# Nanobody variants against a gamma-glutamylcyclotransferase family protein

A phenylalanine on a helix marked the site studied here, on a gamma-glutamylcyclotransferase family protein from Gammaproteobacteria. Its ring offered a nonpolar surface among polar and charged neighbours. The binder was a 123-residue nanobody. All structures and changes in binding were computed, and none was measured experimentally.

Target sequence: MEHLVFVYGTLRQGESNHFLLRDSQFLGFWTTPPDYALYDLGEYPGMIPGRESICGEVYAVNETCLAALDKLEDIPVEYRREVMNTTFGHAWVYIYQDKSKLKNHIPSGDWCNR

Starting nanobody: QVQLQESGGGLVQAGGSLRLSCTTSGFDLDRYYVSWFRQAPGEEREFVGAILLIVDAADYADSVKGRFTISRDNAKNTFYLQMNSLKTEDTAVYYCAASGPPGFRPSSSDGYWGQGTQVTVSS

Predicted complex (target, then binder):
Amino acid sequence: MEHLVFVYGTLRQGESNHFLLRDSQFLGFWTTPPDYALYDLGEYPGMIPGRESICGEVYAVNETCLAALDKLEDIPVEYRREVMNTTFGHAWVYIYQDKSKLKNHIPSGDWCNR
Amino acid sequence: QVQLQESGGGLVQAGGSLRLSCTTSGFDLDRYYVSWFRQAPGEEREFVGAILLIVDAADYADSVKGRFTISRDNAKNTFYLQMNSLKTEDTAVYYCAASGPPGFRPSSSDGYWGQGTQVTVSS
Repeated sequence: MEHLVFVYGTLRQGESNHFLLRDSQFLGFWTTPPDYALYDLGEYPGMIPGRESICGEVYAVNETCLAALDKLEDIPVEYRREVMNTTFGHAWVYIYQDKSKLKNHIPSGDWCNR
Repeated sequence: QVQLQESGGGLVQAGGSLRLSCTTSGFDLDRYYVSWFRQAPGEEREFVGAILLIVDAADYADSVKGRFTISRDNAKNTFYLQMNSLKTEDTAVYYCAASGPPGFRPSSSDGYWGQGTQVTVSS
């Protein structure tokens, strides 16, 4: 069974947690519609609803990988999963839960060029 | 309060095997990376491998991939580095480290560090 996941932070190519996706199929780069905002939380980012476009990557993952990503993202406490429409199909995205912890806005919308 | 202590270093012939232990105390590390680094004389500290405990998944430096394996014993808060097919270039002081919170890769500049254990591989 296959799921699509949009990743925008530490799971991106070249980032610390990307090895969790090493056996998953990279589908492409994708930039969201201007419906979000991105924040630097110190060691990792959080994305929330907003009015900006966020740069990321879309992967096809199996159920085992999706479960590992949910554990990494501390579902449902730290992040929640939502469905996002991408040019590759409907993808899961991890939305940050606690707006009180949002400190440093990333105006570029790009964790990798922040 | 968090403490890490390496053991199991020593002298071994090339082609041989050695298992290092890292004993931890102070708290539950389930949401941490536990990592191994090494440092040869006159060199910078080099990443060897790490395990992300919450998902029980490990990553390794290319130079040790296939030869070294990280494992754990939760009941004893002990982490192992199994080193097989050792080469003279594996000679170094080996350090274990812990980094948190979850969602980032361990670095040599922050986290909790052990004192190191010497591994010497003779030809």

Residues were numbered sequentially along each chain, without an antibody scheme. In the starting model, the binder's Tyr33, Ala57 and Asp59 gathered around the phenylalanine, target Phe19. Salt bridges joined binder Arg31 to target Asp74 and binder Asp59 to target Arg22, while CDR3 reached target Thr10 and Ser16. Each round applied its mutations to the best design so far and was judged against it.

## 1. Arg31→Lys + Tyr33→Val

Arg31→Lys + Tyr33→Val, both in CDR1, was predicted to be very harmful. Arg31 had paired with target Asp74, and Tyr33 had hydrogen-bonded to target Asn17 while resting on Phe19. The variant could not be placed reliably. Valine lacks both ring and hydroxyl, and lysine offers fewer hydrogen-bond geometries than arginine, so either may have contributed.

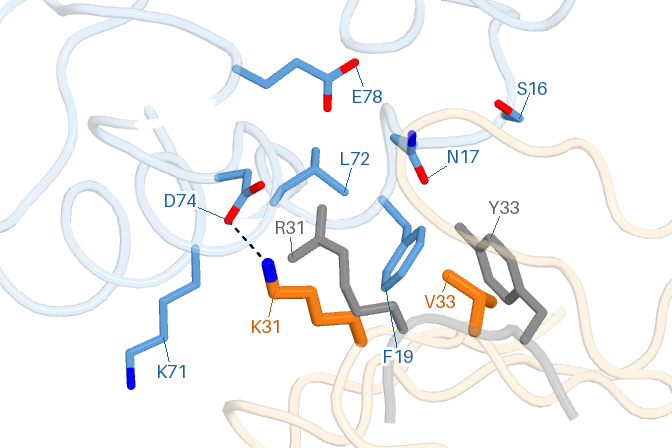
Arg31→Lys + Tyr33→Val near target Asn17, Phe19 and Asp74, with old side chains gray, new ones orange and target residues blue. Here and below, any dashes link polar atoms that lie close in one sampled model; only those that persist from model to model count as bonds in the text.

## 2. Pro102→His

Predicted binding was far stronger with Pro102→His in CDR3, and the mutation was carried forward. Proline had only grazed target Tyr44, whereas histidine lay against it and made a backbone hydrogen bond to target Ser16. New hydrogen bonds also linked the backbone of binder Pro101 to target Asn17, and binder Ser107 to target Glu43. Removing proline's constraint may have helped the loop settle, alongside the fit of histidine itself.

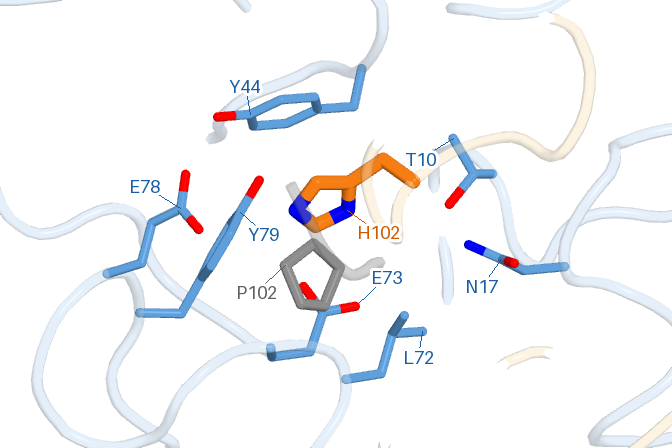
Pro102→His near target Asn17 and Tyr44, with the old binder laid onto the new pose.

## 3. Ser109→Gly

Ser109→Gly in CDR3 was predicted to be harmless, but offered no gain and was not kept. Serine had brushed target Glu43, and glycine made no lasting contact. The hydroxyl apparently contributed little.

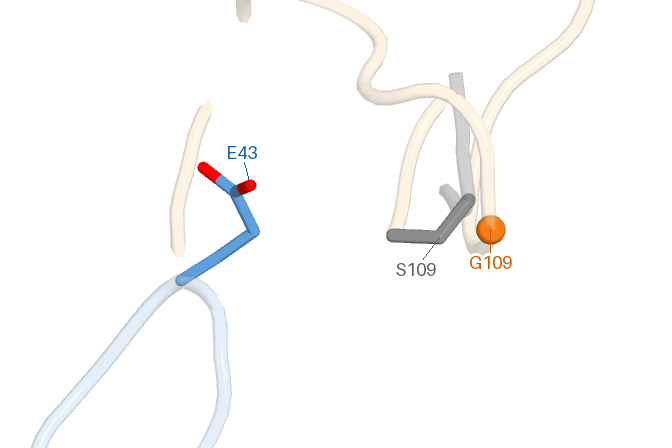
Ser109→Gly beside target Glu43.

## 4. Phe104→Tyr

Phe104→Tyr left predicted affinity about the same, so phenylalanine stayed. Either ring at this CDR3 position rested on target Ser16, suggesting that the added hydroxyl neither helped nor obstructed the contact.

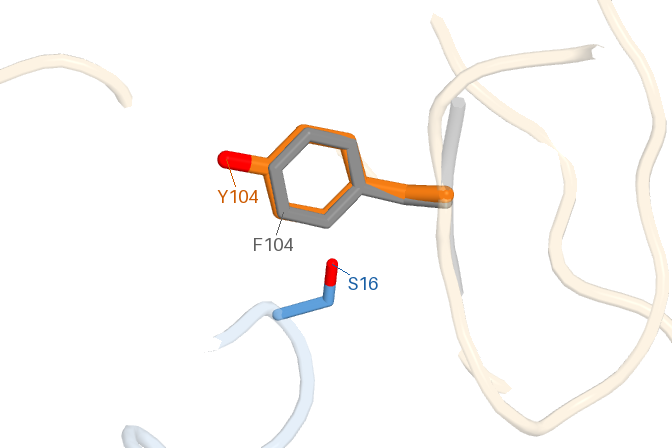
Phe104→Tyr beside target Ser16.

## 5. Arg31→His

Arg31→His gave a poorer predicted binder and was discarded. In the best design so far, arginine hydrogen-bonded to the backbone of target Lys71 and Leu72 and lay against Asp74. Histidine held no stable contact. It was probably too short, and too weakly charged, to replace a guanidinium group among carbonyls and an acidic side chain.

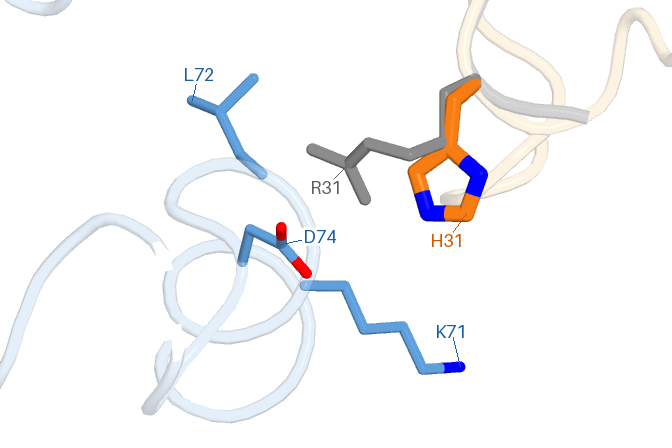
Arg31→His with target Lys71, Leu72 and Asp74.

## 6. Leu53→Ile + Ala58→Met

The CDR2 pair Leu53→Ile + Ala58→Met was computed to be favorable, and both mutations were retained. Position 53 had no persistent target contact before or after, and position 58 kept its backbone hydrogen bond to target Arg22. The contacts therefore did not explain the gain, and neither mutation could be credited alone.

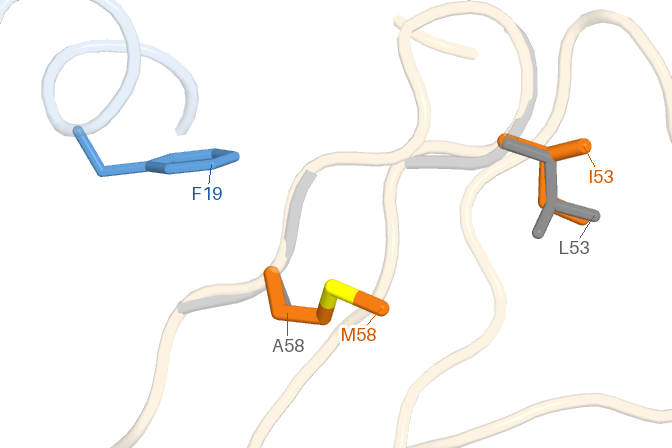
Leu53→Ile + Ala58→Met with target Phe19.

## 7. Val55→Trp + Asp59→Trp

Predicted affinity fell sharply with Val55→Trp + Asp59→Trp. In CDR2, Val55 had nestled against target Ala68 and Lys71, while Asp59 had touched target Phe19 and formed the salt bridge with Arg22. No dependable pose emerged for the variant. The lost negative charge, the added bulk or both could have been responsible.

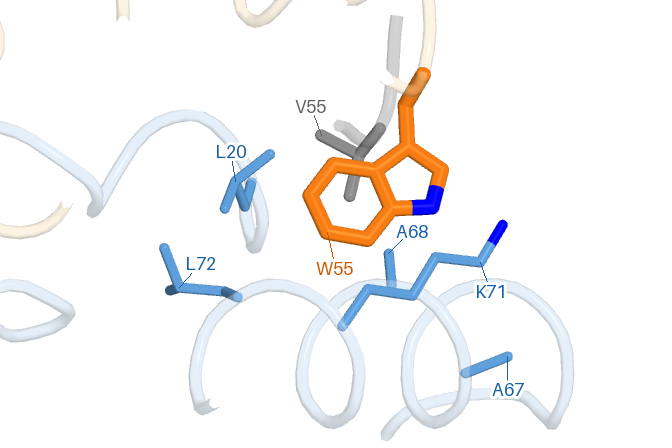
Val55→Trp near target Leu20, Ala68 and Lys71, with the variant laid onto the earlier design's pose.

## 8. Ile54→Glu + His102→Tyr

Ile54→Glu + His102→Tyr was computed to be strongly unfavorable. Ile54 in CDR2 had lightly touched target Lys71, and His102 had leaned on target Tyr44, but the variant's placement was uncertain. Glutamate could in principle pair with lysine, and tyrosine could stack on tyrosine, yet together they showed no such benefit.

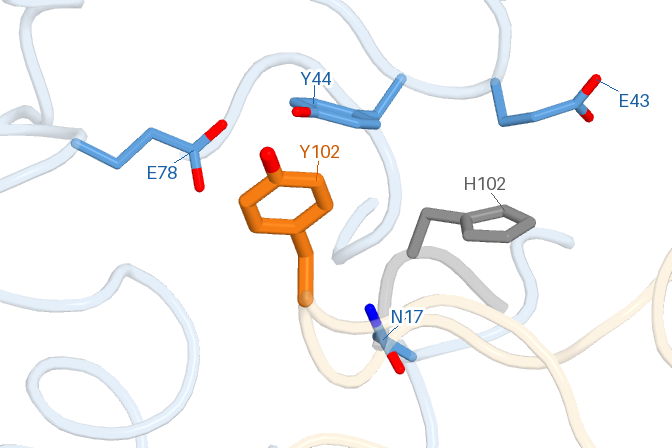
His102→Tyr near target Glu43 and Tyr44, with the variant superimposed on the earlier design's pose.

## 9. Tyr33→Phe + Val55→Ile

With Tyr33→Phe + Val55→Ile, predicted binding was much weaker. Phenylalanine still lay against target Asn17 and Phe19 but lost the hydrogen bond to Asn17. Isoleucine kept valine's contacts and also reached target Leu20. The missing hydroxyl was a plausible cause, although crowding at position 55 could not be excluded.

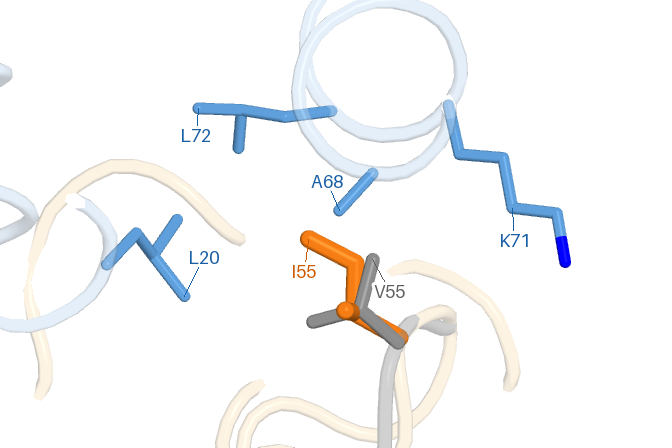
Val55→Ile among target Leu20, Ala68, Lys71 and Leu72.

## 10. Val55→Thr

Val55→Thr was predicted to be harmful. Threonine remained against target Ala68 but lost valine's contact with target Lys71. Because the two side chains have nearly the same shape, the result suggested that this helical surface preferred a methyl group to a hydroxyl.

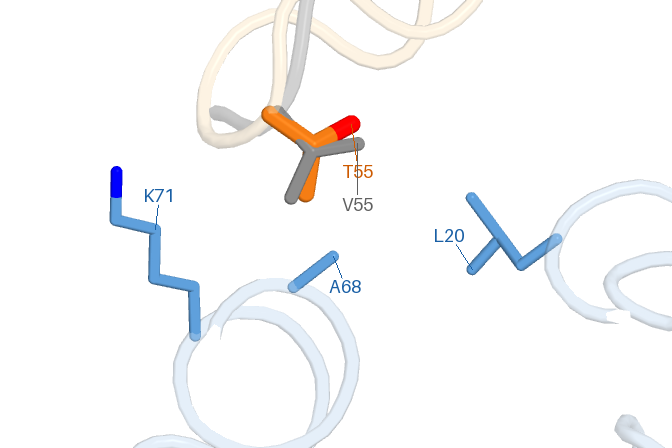
Val55→Thr with target Leu20, Ala68 and Lys71.

## 11. Leu52→Lys + His102→Lys

Leu52→Lys + His102→Lys produced a far poorer predicted binder, with no trustworthy pose. Leu52 in CDR2 had skimmed target Asn17, Phe19, Leu20 and Leu72, a largely nonpolar patch where a charge would probably be costly. Replacing the histidine that rested on target Tyr44 may also have mattered.

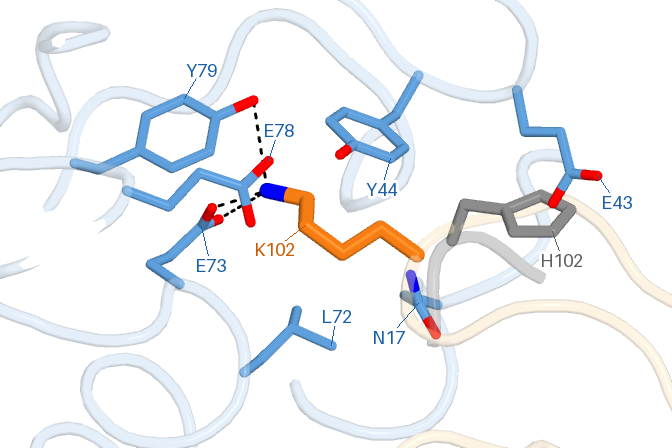
His102→Lys near target Glu43, Tyr44 and Glu78.

## 12. Val55→Leu + Asp59→Trp

Val55→Leu + Asp59→Trp caused a large fall in predicted affinity. Leucine added target Leu20 to valine's contacts. Tryptophan stayed on target Phe19 but could not form the salt bridge with Arg22. Binder Met58 also lost its backbone hydrogen bond to that arginine, and binder Tyr33 its packing against target Asn17. Disruption around the arginine was a likely contributor, though neither mutation was tested alone.

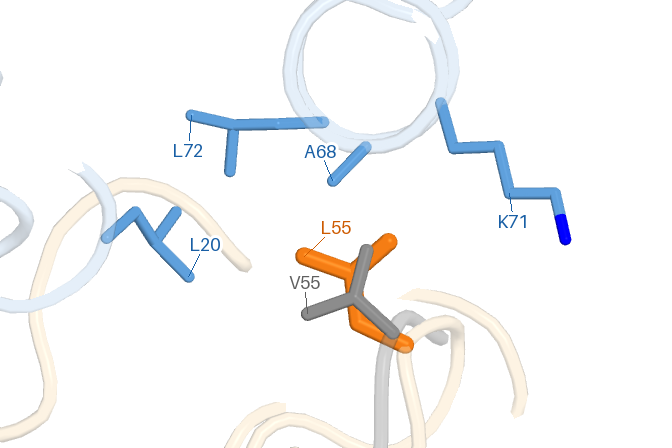
Val55→Leu among target Leu20, Ala68, Lys71 and Leu72.

## 13. His102→Ser

His102→Ser was computed to be highly unfavorable. Like histidine, serine touched target Tyr44, and it added a hydrogen bond and packing with target Glu43, plus a backbone hydrogen bond to target Ser16. These contacts did not account for the loss. Histidine's ring may have filled the space beside the tyrosine in a way that serine could not.

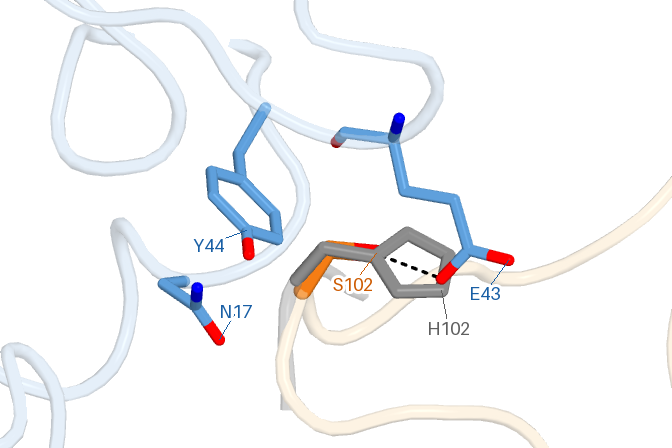
His102→Ser with target Asn17, Glu43 and Tyr44.

## 14. Gly103→Ala

Predicted affinity rose with Gly103→Ala in CDR3, the first mutation adopted since round 6. Glycine had grazed target Ser16, and alanine lightly touched both Ser16 and Glu43. Elsewhere, binder Tyr33 gained a hydrogen bond to the backbone of target Ser16, and the backbone of binder Phe104 bonded to the same serine. The methyl group may have restricted the loop to a shape that supported these bonds.

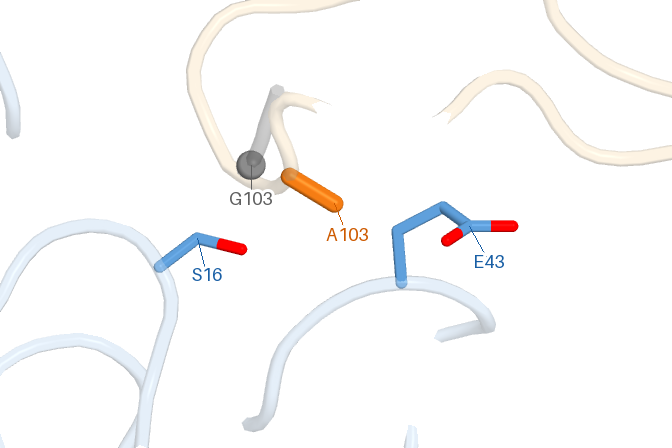
Gly103→Ala with target Ser16 and Glu43.

## 15. Met58→Trp

Met58→Trp weakened predicted binding, and methionine was kept. The backbone hydrogen bond to target Arg22 survived, so the contacts gave no reason for the decline. The rigid indole may simply have been harder to accommodate in CDR2.

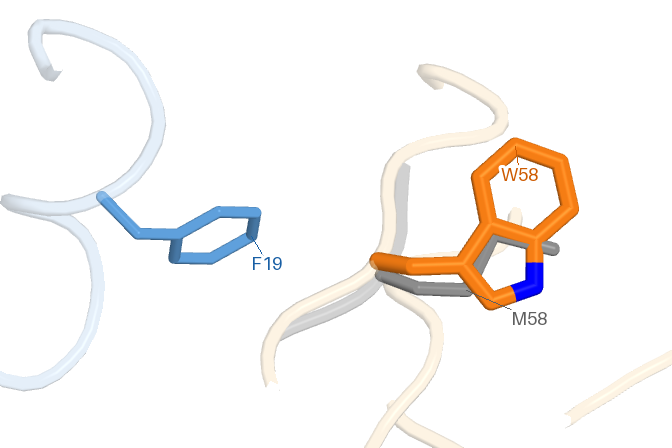
Met58→Trp with target Phe19.

## 16. Val55→Trp + Ala103→Ser

Val55→Trp + Ala103→Ser was predicted to be severely harmful. Tryptophan left target Lys71 and spread across Leu20, Cys65, Ala68, Leu69 and Leu72, while serine hydrogen-bonded to target Ser16 and pressed on Glu43. Binder Leu52 gained packing with target Leu20, and the backbone of binder His102 bonded to target Thr10 and Asn17. However, the hydrogen bonds gained in round 14 disappeared, as did that between binder Ser107 and target Glu43. Either mutation may have shifted the interface into a poorer arrangement.

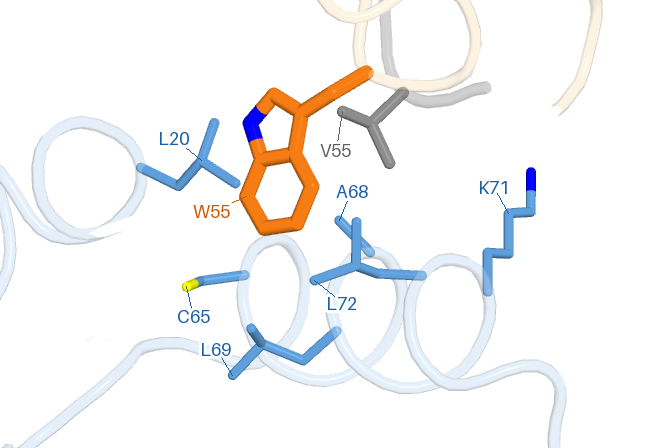
Val55→Trp among target Leu20, Cys65, Ala68, Leu69 and Leu72.

## 17. Phe104→Tyr + Asp110→Tyr

Phe104→Tyr + Asp110→Tyr made predicted binding far weaker, and the variant had no reliable placement. Phe104 had engaged target Ser16 through packing and a backbone hydrogen bond, while Asp110 had sat near the like-charged target Glu43. Since Phe104→Tyr was tolerated in an earlier design, suspicion fell on Asp110→Tyr. The aspartate may have supported the shape of CDR3 despite the apparent repulsion.

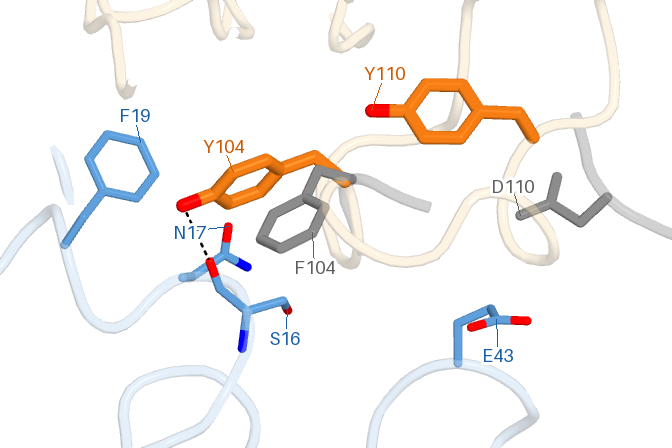
Phe104→Tyr + Asp110→Tyr with target Ser16, Asn17, Phe19 and Glu43.

## The final design and the target's preferences

The best design overall came from round 14 and carried Leu53→Ile + Ala58→Met + Pro102→His + Gly103→Ala. It was a far better predicted binder than the start, with a confidently modelled interface.

Final nanobody: QVQLQESGGGLVQAGGSLRLSCTTSGFDLDRYYVSWFRQAPGEEREFVGAILIIVDAMDYADSVKGRFTISRDNAKNTFYLQMNSLKTEDTAVYYCAASGPHAFRPSSSDGYWGQGTQVTVSS

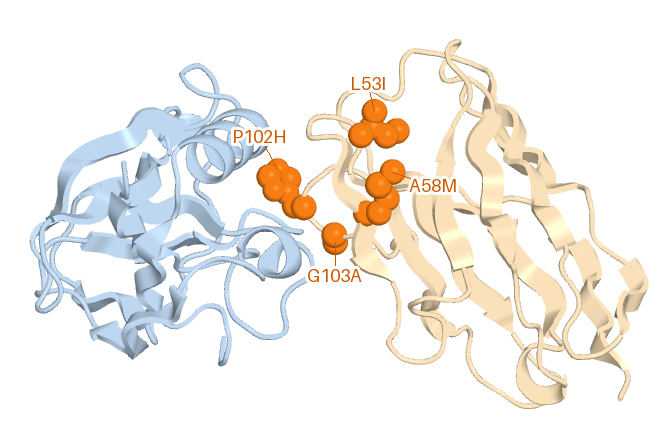
The whole final complex, with the target pale blue, the binder pale orange and side chains that differ from the start as orange spheres.

Along the target's helices, the predictions favored arginine at binder position 31, reaching the backbone of target Lys71 and Leu72, and tyrosine at 33, combining a ring on target Phe19 with hydrogen bonds to Ser16 and Asn17. They favored a compact, nonpolar valine at binder position 55, against target Ala68 and Lys71, and aspartate at 59, holding target Arg22 together with the backbone of binder Met58. The support for positions 33 and 59 came from contacts and paired mutations only.

In CDR3, the predictions favored histidine at 102 against target Tyr44, alanine at 103, and an aromatic ring at 104 on target Ser16, with binder Pro101 and Ser107 supplying further hydrogen bonds.

They disfavored histidine at binder position 31, threonine at 55, tryptophan at 58, and proline or serine at 102. Larger residues at 55, new charges at 52 or 54, and aromatic replacements for Asp59 or Asp110 also fared badly, though only combinations were tested. Across the series, additional contacts did not by themselves mean stronger predicted binding.